Edits to a minibinder against Methanosarcina serine acetyltransferase

Target, serine acetyltransferase from Methanosarcina (possibly one domain of it): MSKVTIFFLNISFKLIFWYRISRYCYLKSKMTRRALVFIKYRQYLLGGNEIDYRAKLGKEIKFAHPSGVIIGAGVVIEDKVTIFQQTTFGSHGHKDEPKSYPTIKQGAIIYSGAKVIGGITVHENAVIGANSVVLIDVPKNSTAVGIPAKIIE

Starting binder: SNEFSFISKAGKLRMAKMFGDFFEDAIKEGYSDIEIWYILYTMRDWGLPMTDEQKDVLAELSRKLEAEQ

All structures and binding effects described here came from computation rather than measurement.

1. Y38I+W46M was predicted to be harmful relative to the starting design, which remained the reference. Both edits removed aromatic side chains from binder helix 2. Y38 had contacted target F7, K14, F17 and W18 and hydrogen-bonded to W18, while W46 had rested against target W18 and F38. The mutant could not be placed reliably on the target. Lost aromatic packing was a plausible cause, although the two edits were not separated.

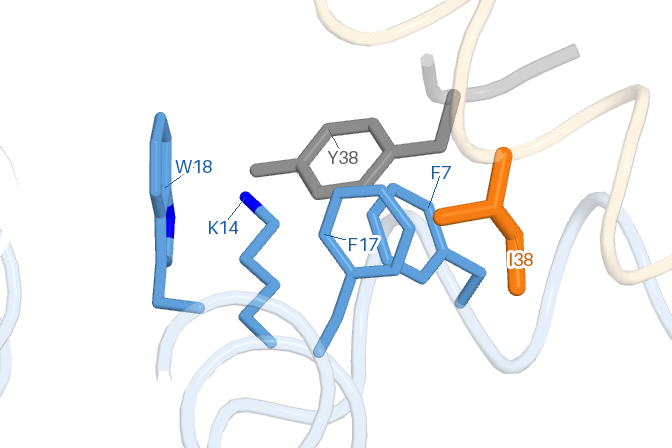
Y38I beside target F7, K14, F17 and W18, with the old side chain in gray, the new one in orange and target residues in blue. These views use one predicted model apiece and draw its polar contacts as dashes; the text goes by what most predictions agree on, which may be fewer bonds.

2. F6P+E68I was expected to hurt binding and was dropped. Binder F6, in a loop, had only grazed target F38, whereas E68 in helix 3 had formed a salt bridge with target K3. The mutant's binding mode was uncertain. Isoleucine cannot pair with a lysine's charge and proline restricts the backbone, so either edit could have been responsible.

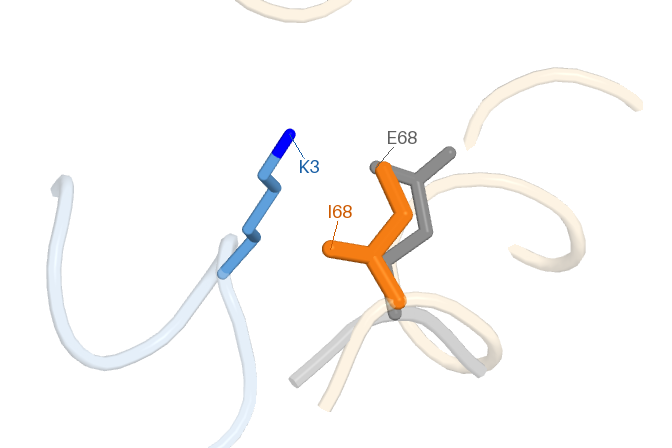
E68I near target K3, with the mutant laid onto the pose of the reference.

3. E3D+E35R was predicted to be harmless but brought no gain, and the reference stood. Binder loop residue E3 had made a salt bridge with target R42, and E35 in helix 2 had leaned on target F13. The edits shortened one acidic side chain and reversed the charge of the other. No dependable pose emerged to show why this was tolerated.

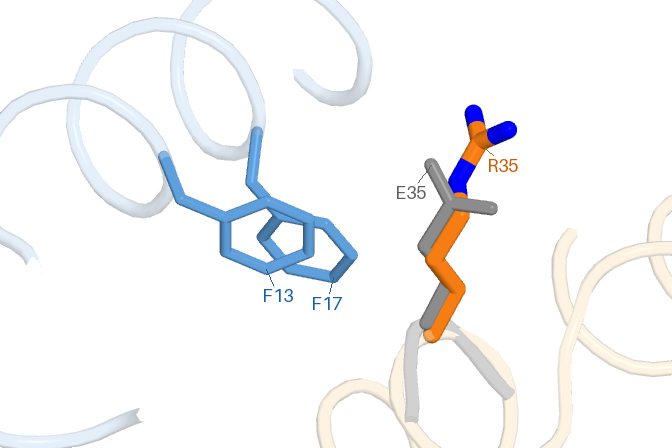
E35R shown with target F13 and F17.

4. For Y31L+D45A, the predicted effect was harmful, and neither edit was kept. Binder Y31, in a loop, had made marginal contact with target R20, and D45 in helix 2 had formed a salt bridge with target R42. Alanine cannot maintain that charge pair, which may have contributed, but the mutant's placement was unclear and the loss of the tyrosine ring could also have mattered.

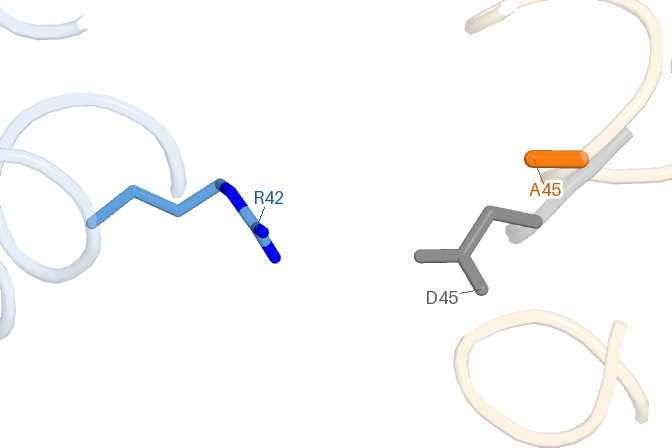
D45A shown with target R42.

5. M18F+D25Y was expected to help, and this mutant became the reference. In binder helix 1, M18 had contacted target C25, and F18 reached I21 and Y24 as well. Binder Y25 gave up the aspartate's hydrogen bond to target Y24 but lay against both Y24 and K28. The pose shifted: binder F22 and Y31 settled against target R20, and binder E35 left target F13 to form a salt bridge with R20. Binder I34 and W37 lost target F7 and V4, respectively. The added rings probably covered this largely nonpolar helical surface better, though neither could be credited alone.

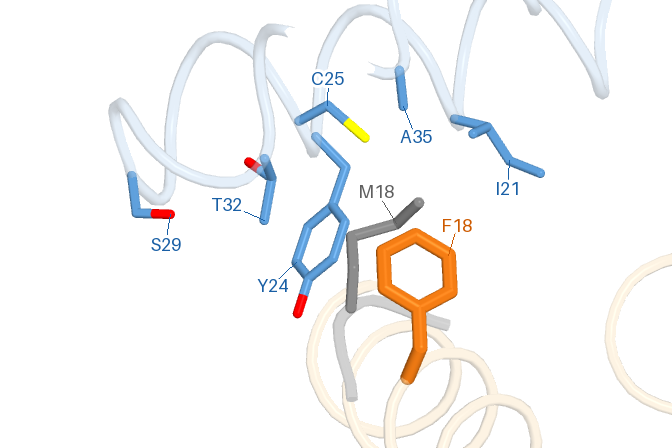
M18F among target I21, Y24, C25, S29, T32 and A35.

6. D21L was predicted to be neutral and was not carried forward. At this position in binder helix 1, aspartate and leucine alike only brushed target Y24. A more hydrophobic side chain apparently offered little where there was so little contact.

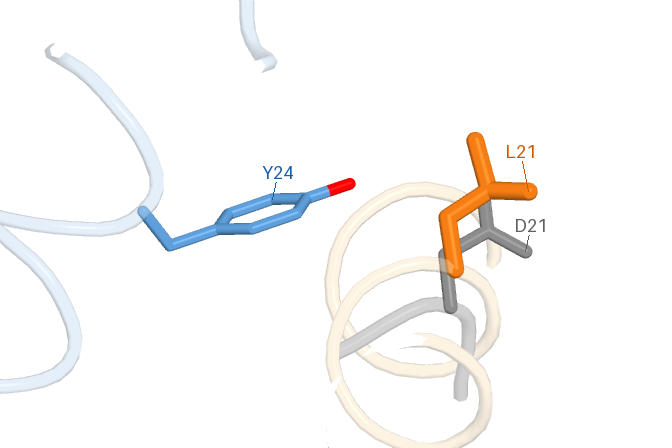
D21L next to target Y24.

7. F22W+E66R was expected to hurt, leaving the reference unchanged. Binder F22 in helix 1 had fitted against target R20, I21 and Y24, while E66 in helix 3 had no consistent partner at this stage. The mutant gave no trustworthy pose. Tryptophan may have been too bulky for the space that phenylalanine filled, but an effect of the charge reversal could not be excluded.

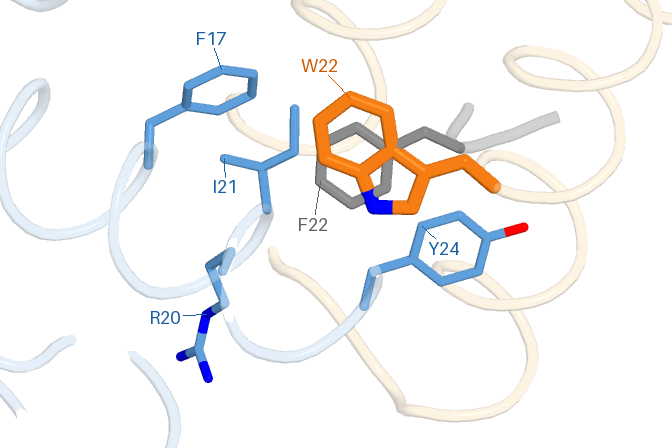
F22W among target F17, R20, I21 and Y24.

8. T42N was predicted to be helpful and entered the reference. In binder helix 2, asparagine lay against target F17, as threonine had. Binder W46 gained contact with the same ring, while binder Y25 lost target K28. Replacing a β-branched side chain may have let the helix sit better around F17, since the asparagine itself acquired no new partner.

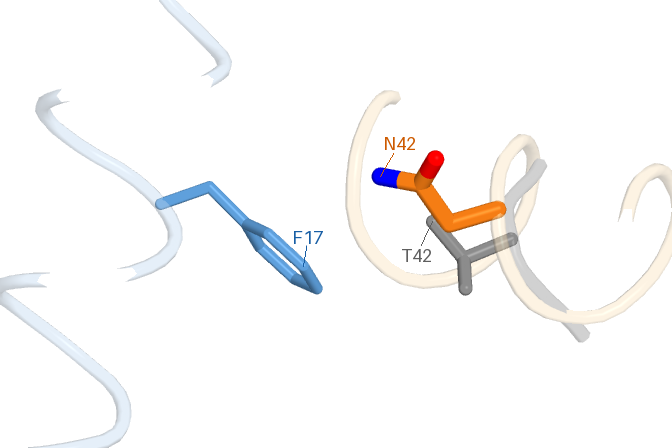
T42N beside target F17.

9. Y25K was predicted to be harmful and was discarded. The lysine in binder helix 1 still contacted target Y24, and binder F18 gained target T32, so no lost partner explained the result. A flexible, charged chain probably covered the target tyrosine less well than a ring did, and it also placed a positive charge in the vicinity of target K28.

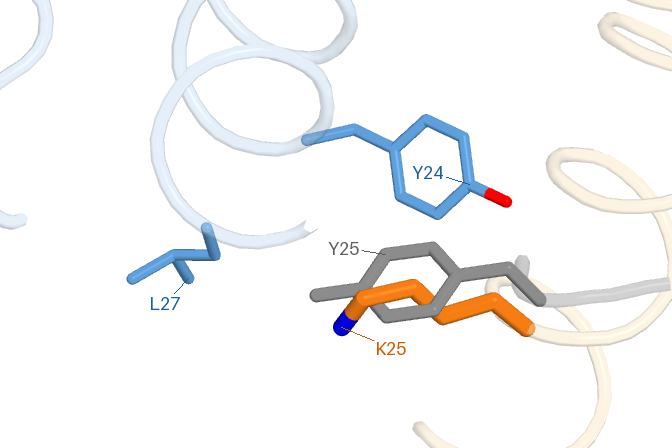
Y25K shown with target Y24 and L27.

10. F22E was expected to hurt greatly, and the reference kept its phenylalanine. That ring in binder helix 1 had contacted target R20, I21 and Y24, and without it the binder could not be positioned with confidence. Although glutamate could in principle pair with R20, the result suggested that this site needed nonpolar packing much more than a complementary charge.

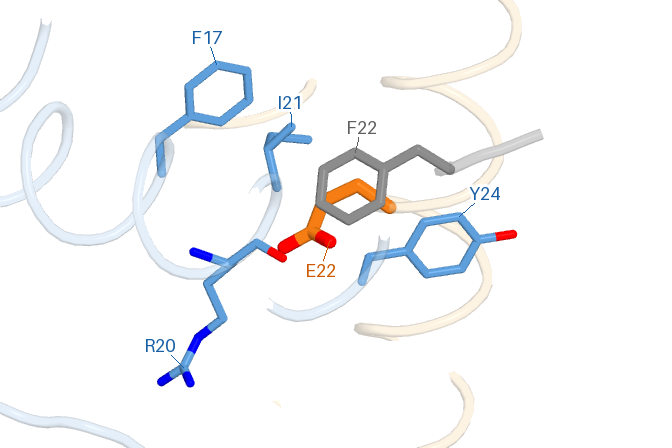
F22E among target F17, R20, I21 and Y24.

11. Y25D+N42T, which restored two starting residues, was predicted to be harmful and was not adopted. Binder D25 contacted target Y24 and K28 and formed a salt bridge with the lysine. Binder T42 stayed on target F17, but W46 lost that ring, mirroring mutant 8. Binder Y38 gained packing and a backbone hydrogen bond with target F8. The new polar interactions apparently did not compensate for the aromatic contacts given up.

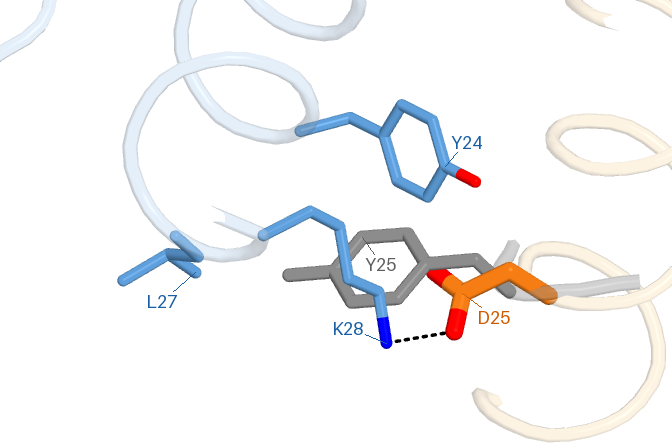
Y25D shown with target Y24, L27 and K28.

12. E29Q+Y38Q was expected to help, and both edits passed into the reference. Binder residue 29 in helix 1 only skimmed target K59 before and after. In helix 2, Y38 had contacted target F13, K14 and F17, whereas Q38 kept only F17. Binder Y25 also regained target K28. The contacts did not readily explain the gain, although a slimmer residue at position 38 may have suited the pose adopted in mutant 5.

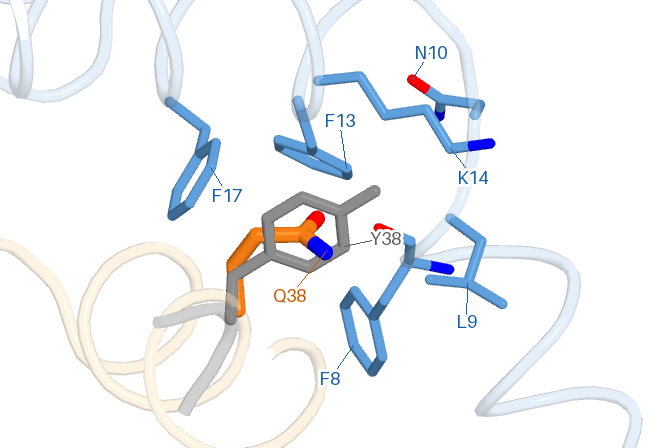
Y38Q among target F8, L9, N10, F13, K14 and F17.

13. A10P+Q29E was predicted to make no appreciable difference, so the reference was retained. Binder position 10 in helix 1 had no stable target contact as either alanine or proline. Residue 29 lost its faint contact with target K59, and binder Q38 picked up target F13. Both edited positions seemed peripheral to the interface.

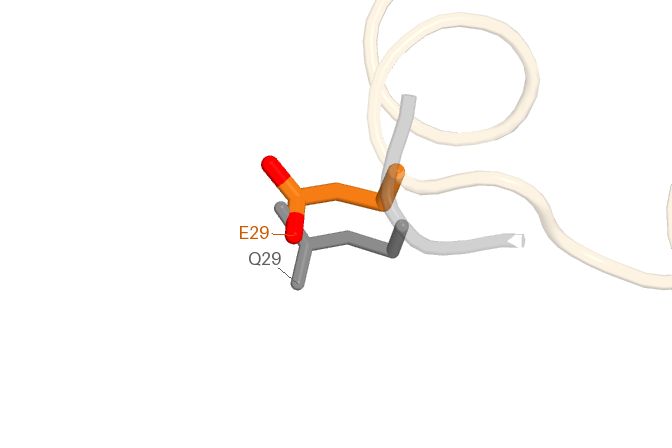
Q29E, with no target residue close enough to be drawn.

14. F19S+I34L was predicted to be very harmful and was rejected. Binder F19 in helix 1 had packed against target F17 and I21, and serine held neither. In helix 2, L34 kept target F13 but lost F8. The binder shifted, with its F18 reaching target K28 and T32 and its D21 forming a salt bridge with K28. Meanwhile, binder Y25 left that lysine, and N42 and W46 came off target F17. Reduced coverage of F17 was a likely cause, though the edits were not tested singly.

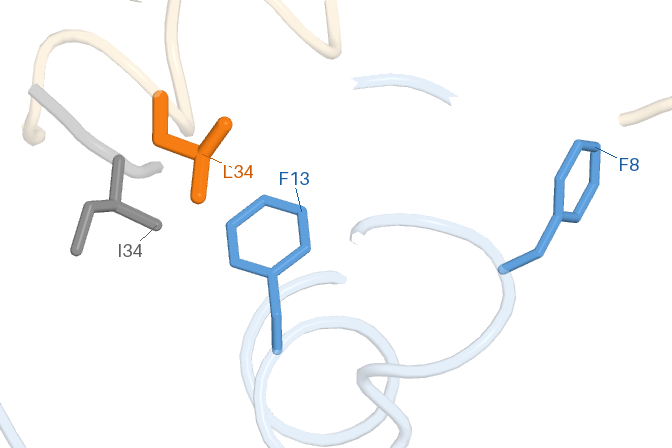
I34L beside target F8 and F13.

15. Q38P was expected to hurt, and glutamine stayed in the reference. The proline touched target F7 and F17, binder W37 gained target V4 and F7, and binder Y41 gained target F8. However, binder I39, N42 and W46 all lost target F17. Proline lacks the backbone NH needed for helical hydrogen bonding and may have distorted helix 2, trading contacts around F17 for less useful ones near the target's N-terminus.

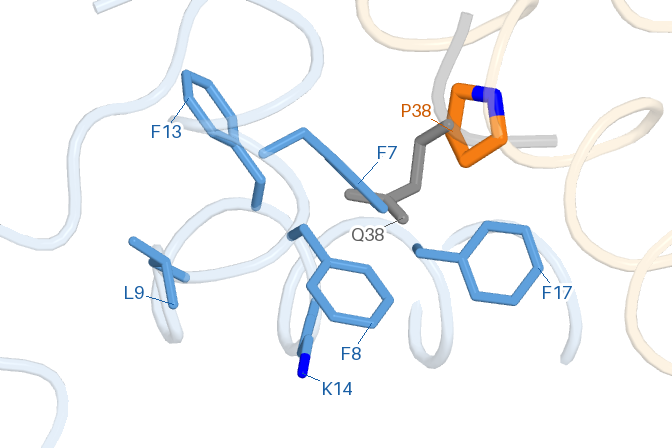
Q38P among target F7, F8, L9, F13, K14 and F17.

16. K28E+Q29E was predicted to be harmless, with no advantage that would replace the reference. In helix 1, the binder's own residue 28 had no persistent target contact with either charge, and residue 29 remained at the fringe of target K59. The backbone of binder G30 gained a hydrogen bond to K59, and binder Q38 reached target F13. Extra negative charge at this edge appeared to matter little.

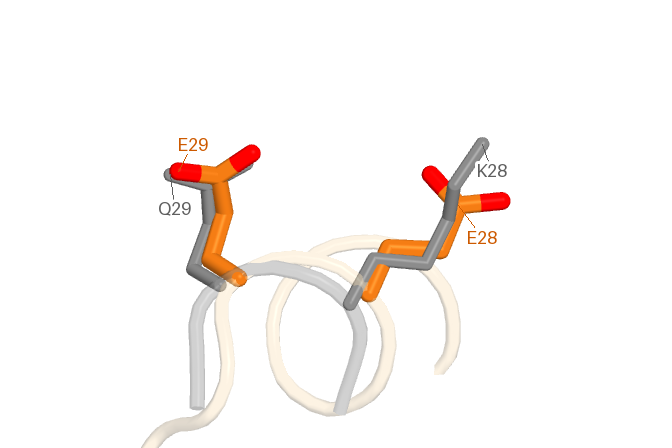
K28E and Q29E on the binder, with no target residue near enough to be shown.

17. E35K+E66I was expected to hurt severely, and neither edit was kept. Binder E35 in helix 2 had contacted target I16 and formed a salt bridge with R20, while E66 in helix 3 by now rested on target V4. The mutant's pose was unresolved. A lysine facing R20 would replace attraction with repulsion, and the tolerance of E35R in mutant 3 dated from before that bridge formed. Still, both mutants that altered E66 fared worse, so the loss could not be assigned to position 35 alone.

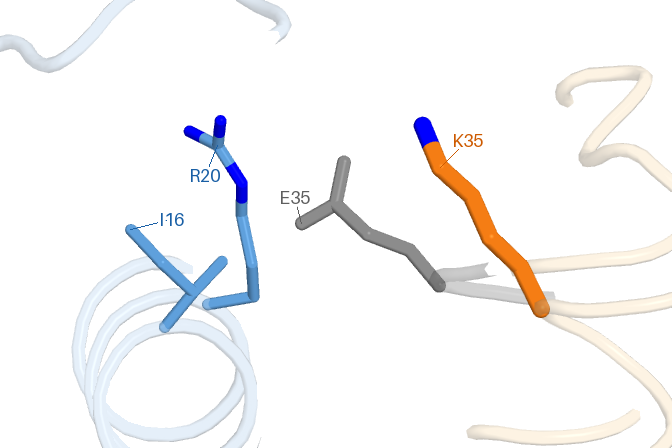
E35K beside target I16 and R20.

18. For F18M+Q38Y, a return to two starting residues, the predicted effect was strongly harmful, and the reference held. Binder M18 kept target C25 but lost Y24, while Y38 spread across target F13, K14 and F17. The pose shifted and starting contacts reappeared, with binder I34, E35 and W37 on target F7, F13 and V4, respectively. Binder E35 lost its salt bridge to target R20, Y25 lost target K28, and N42 lost target F17. Together, positions 18 and 38 appeared to influence which pose the binder took.

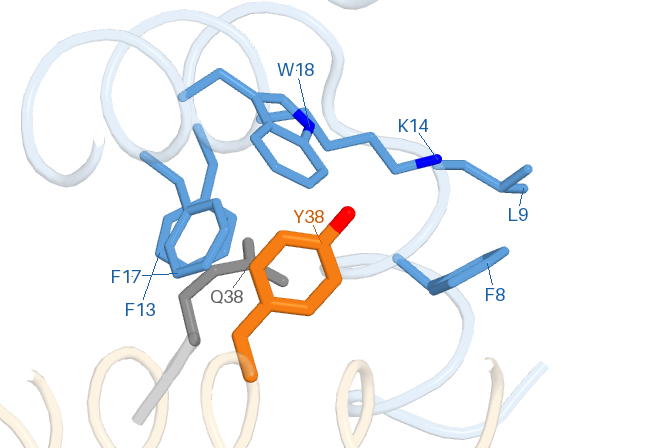
Q38Y among target F8, L9, F13, K14, F17 and W18.

19. Y25W was predicted to be helpful and was carried forward. In binder helix 1, tryptophan stayed on target Y24 but gave up K28, and binder Q69 gained contact with target F7. The larger ring probably covered Y24 more effectively, a reading consistent with the poorer results for mutants carrying lysine or aspartate here.

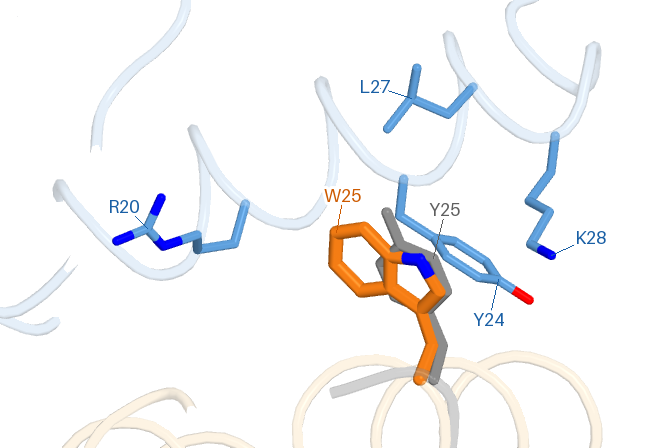
Y25W among target R20, Y24, L27 and K28.

Mutant 19 was the best design overall. It carried M18F+D25W+E29Q+Y38Q+T42N relative to the start, was predicted to bind far better, and had a confidently modelled interface.

Final binder: SNEFSFISKAGKLRMAKFFGDFFEWAIKQGYSDIEIWQILYNMRDWGLPMTDEQKDVLAELSRKLEAEQ

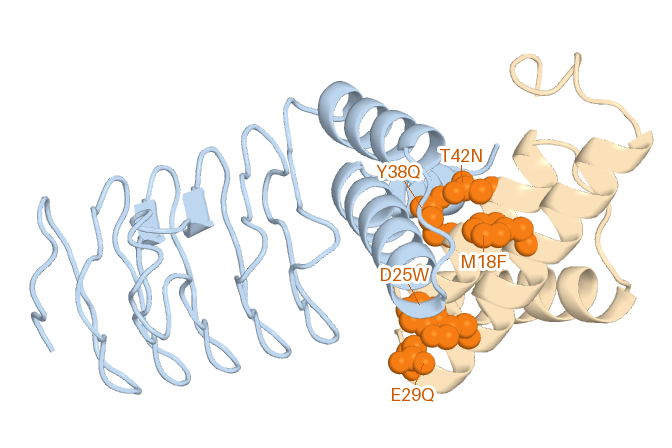
The final complex, with the target in pale blue, the binder in pale orange and side chains that differ from the start as orange spheres.

Overall, the predictions favored a binder that covered the target's helical face around F17, R20, I21, Y24 and C25. On binder helix 1, this meant aromatic side chains: F18 against target Y24 and C25, F19 against F17 and I21, F22 across F17, R20, I21 and Y24, and W25 on Y24. Single edits supported the choices at positions 22 and 25, whereas the evidence for 18 and 19 came from paired edits.

On binder helix 2, the favored arrangement surrounded target F17 with Q38, I39, N42 and W46, using amide side chains at 38 and 42, and set the acidic E35 opposite target R20. Binder I34, W37 and L65 covered target F8, while positions 10, 21, 28 and 29 tolerated the changes tried. The predictions disfavored charged or small polar residues in place of the helix 1 rings, proline at position 38, and mutants that loosened the packing around target F17 or removed the salt bridge to R20, even when new contacts formed elsewhere.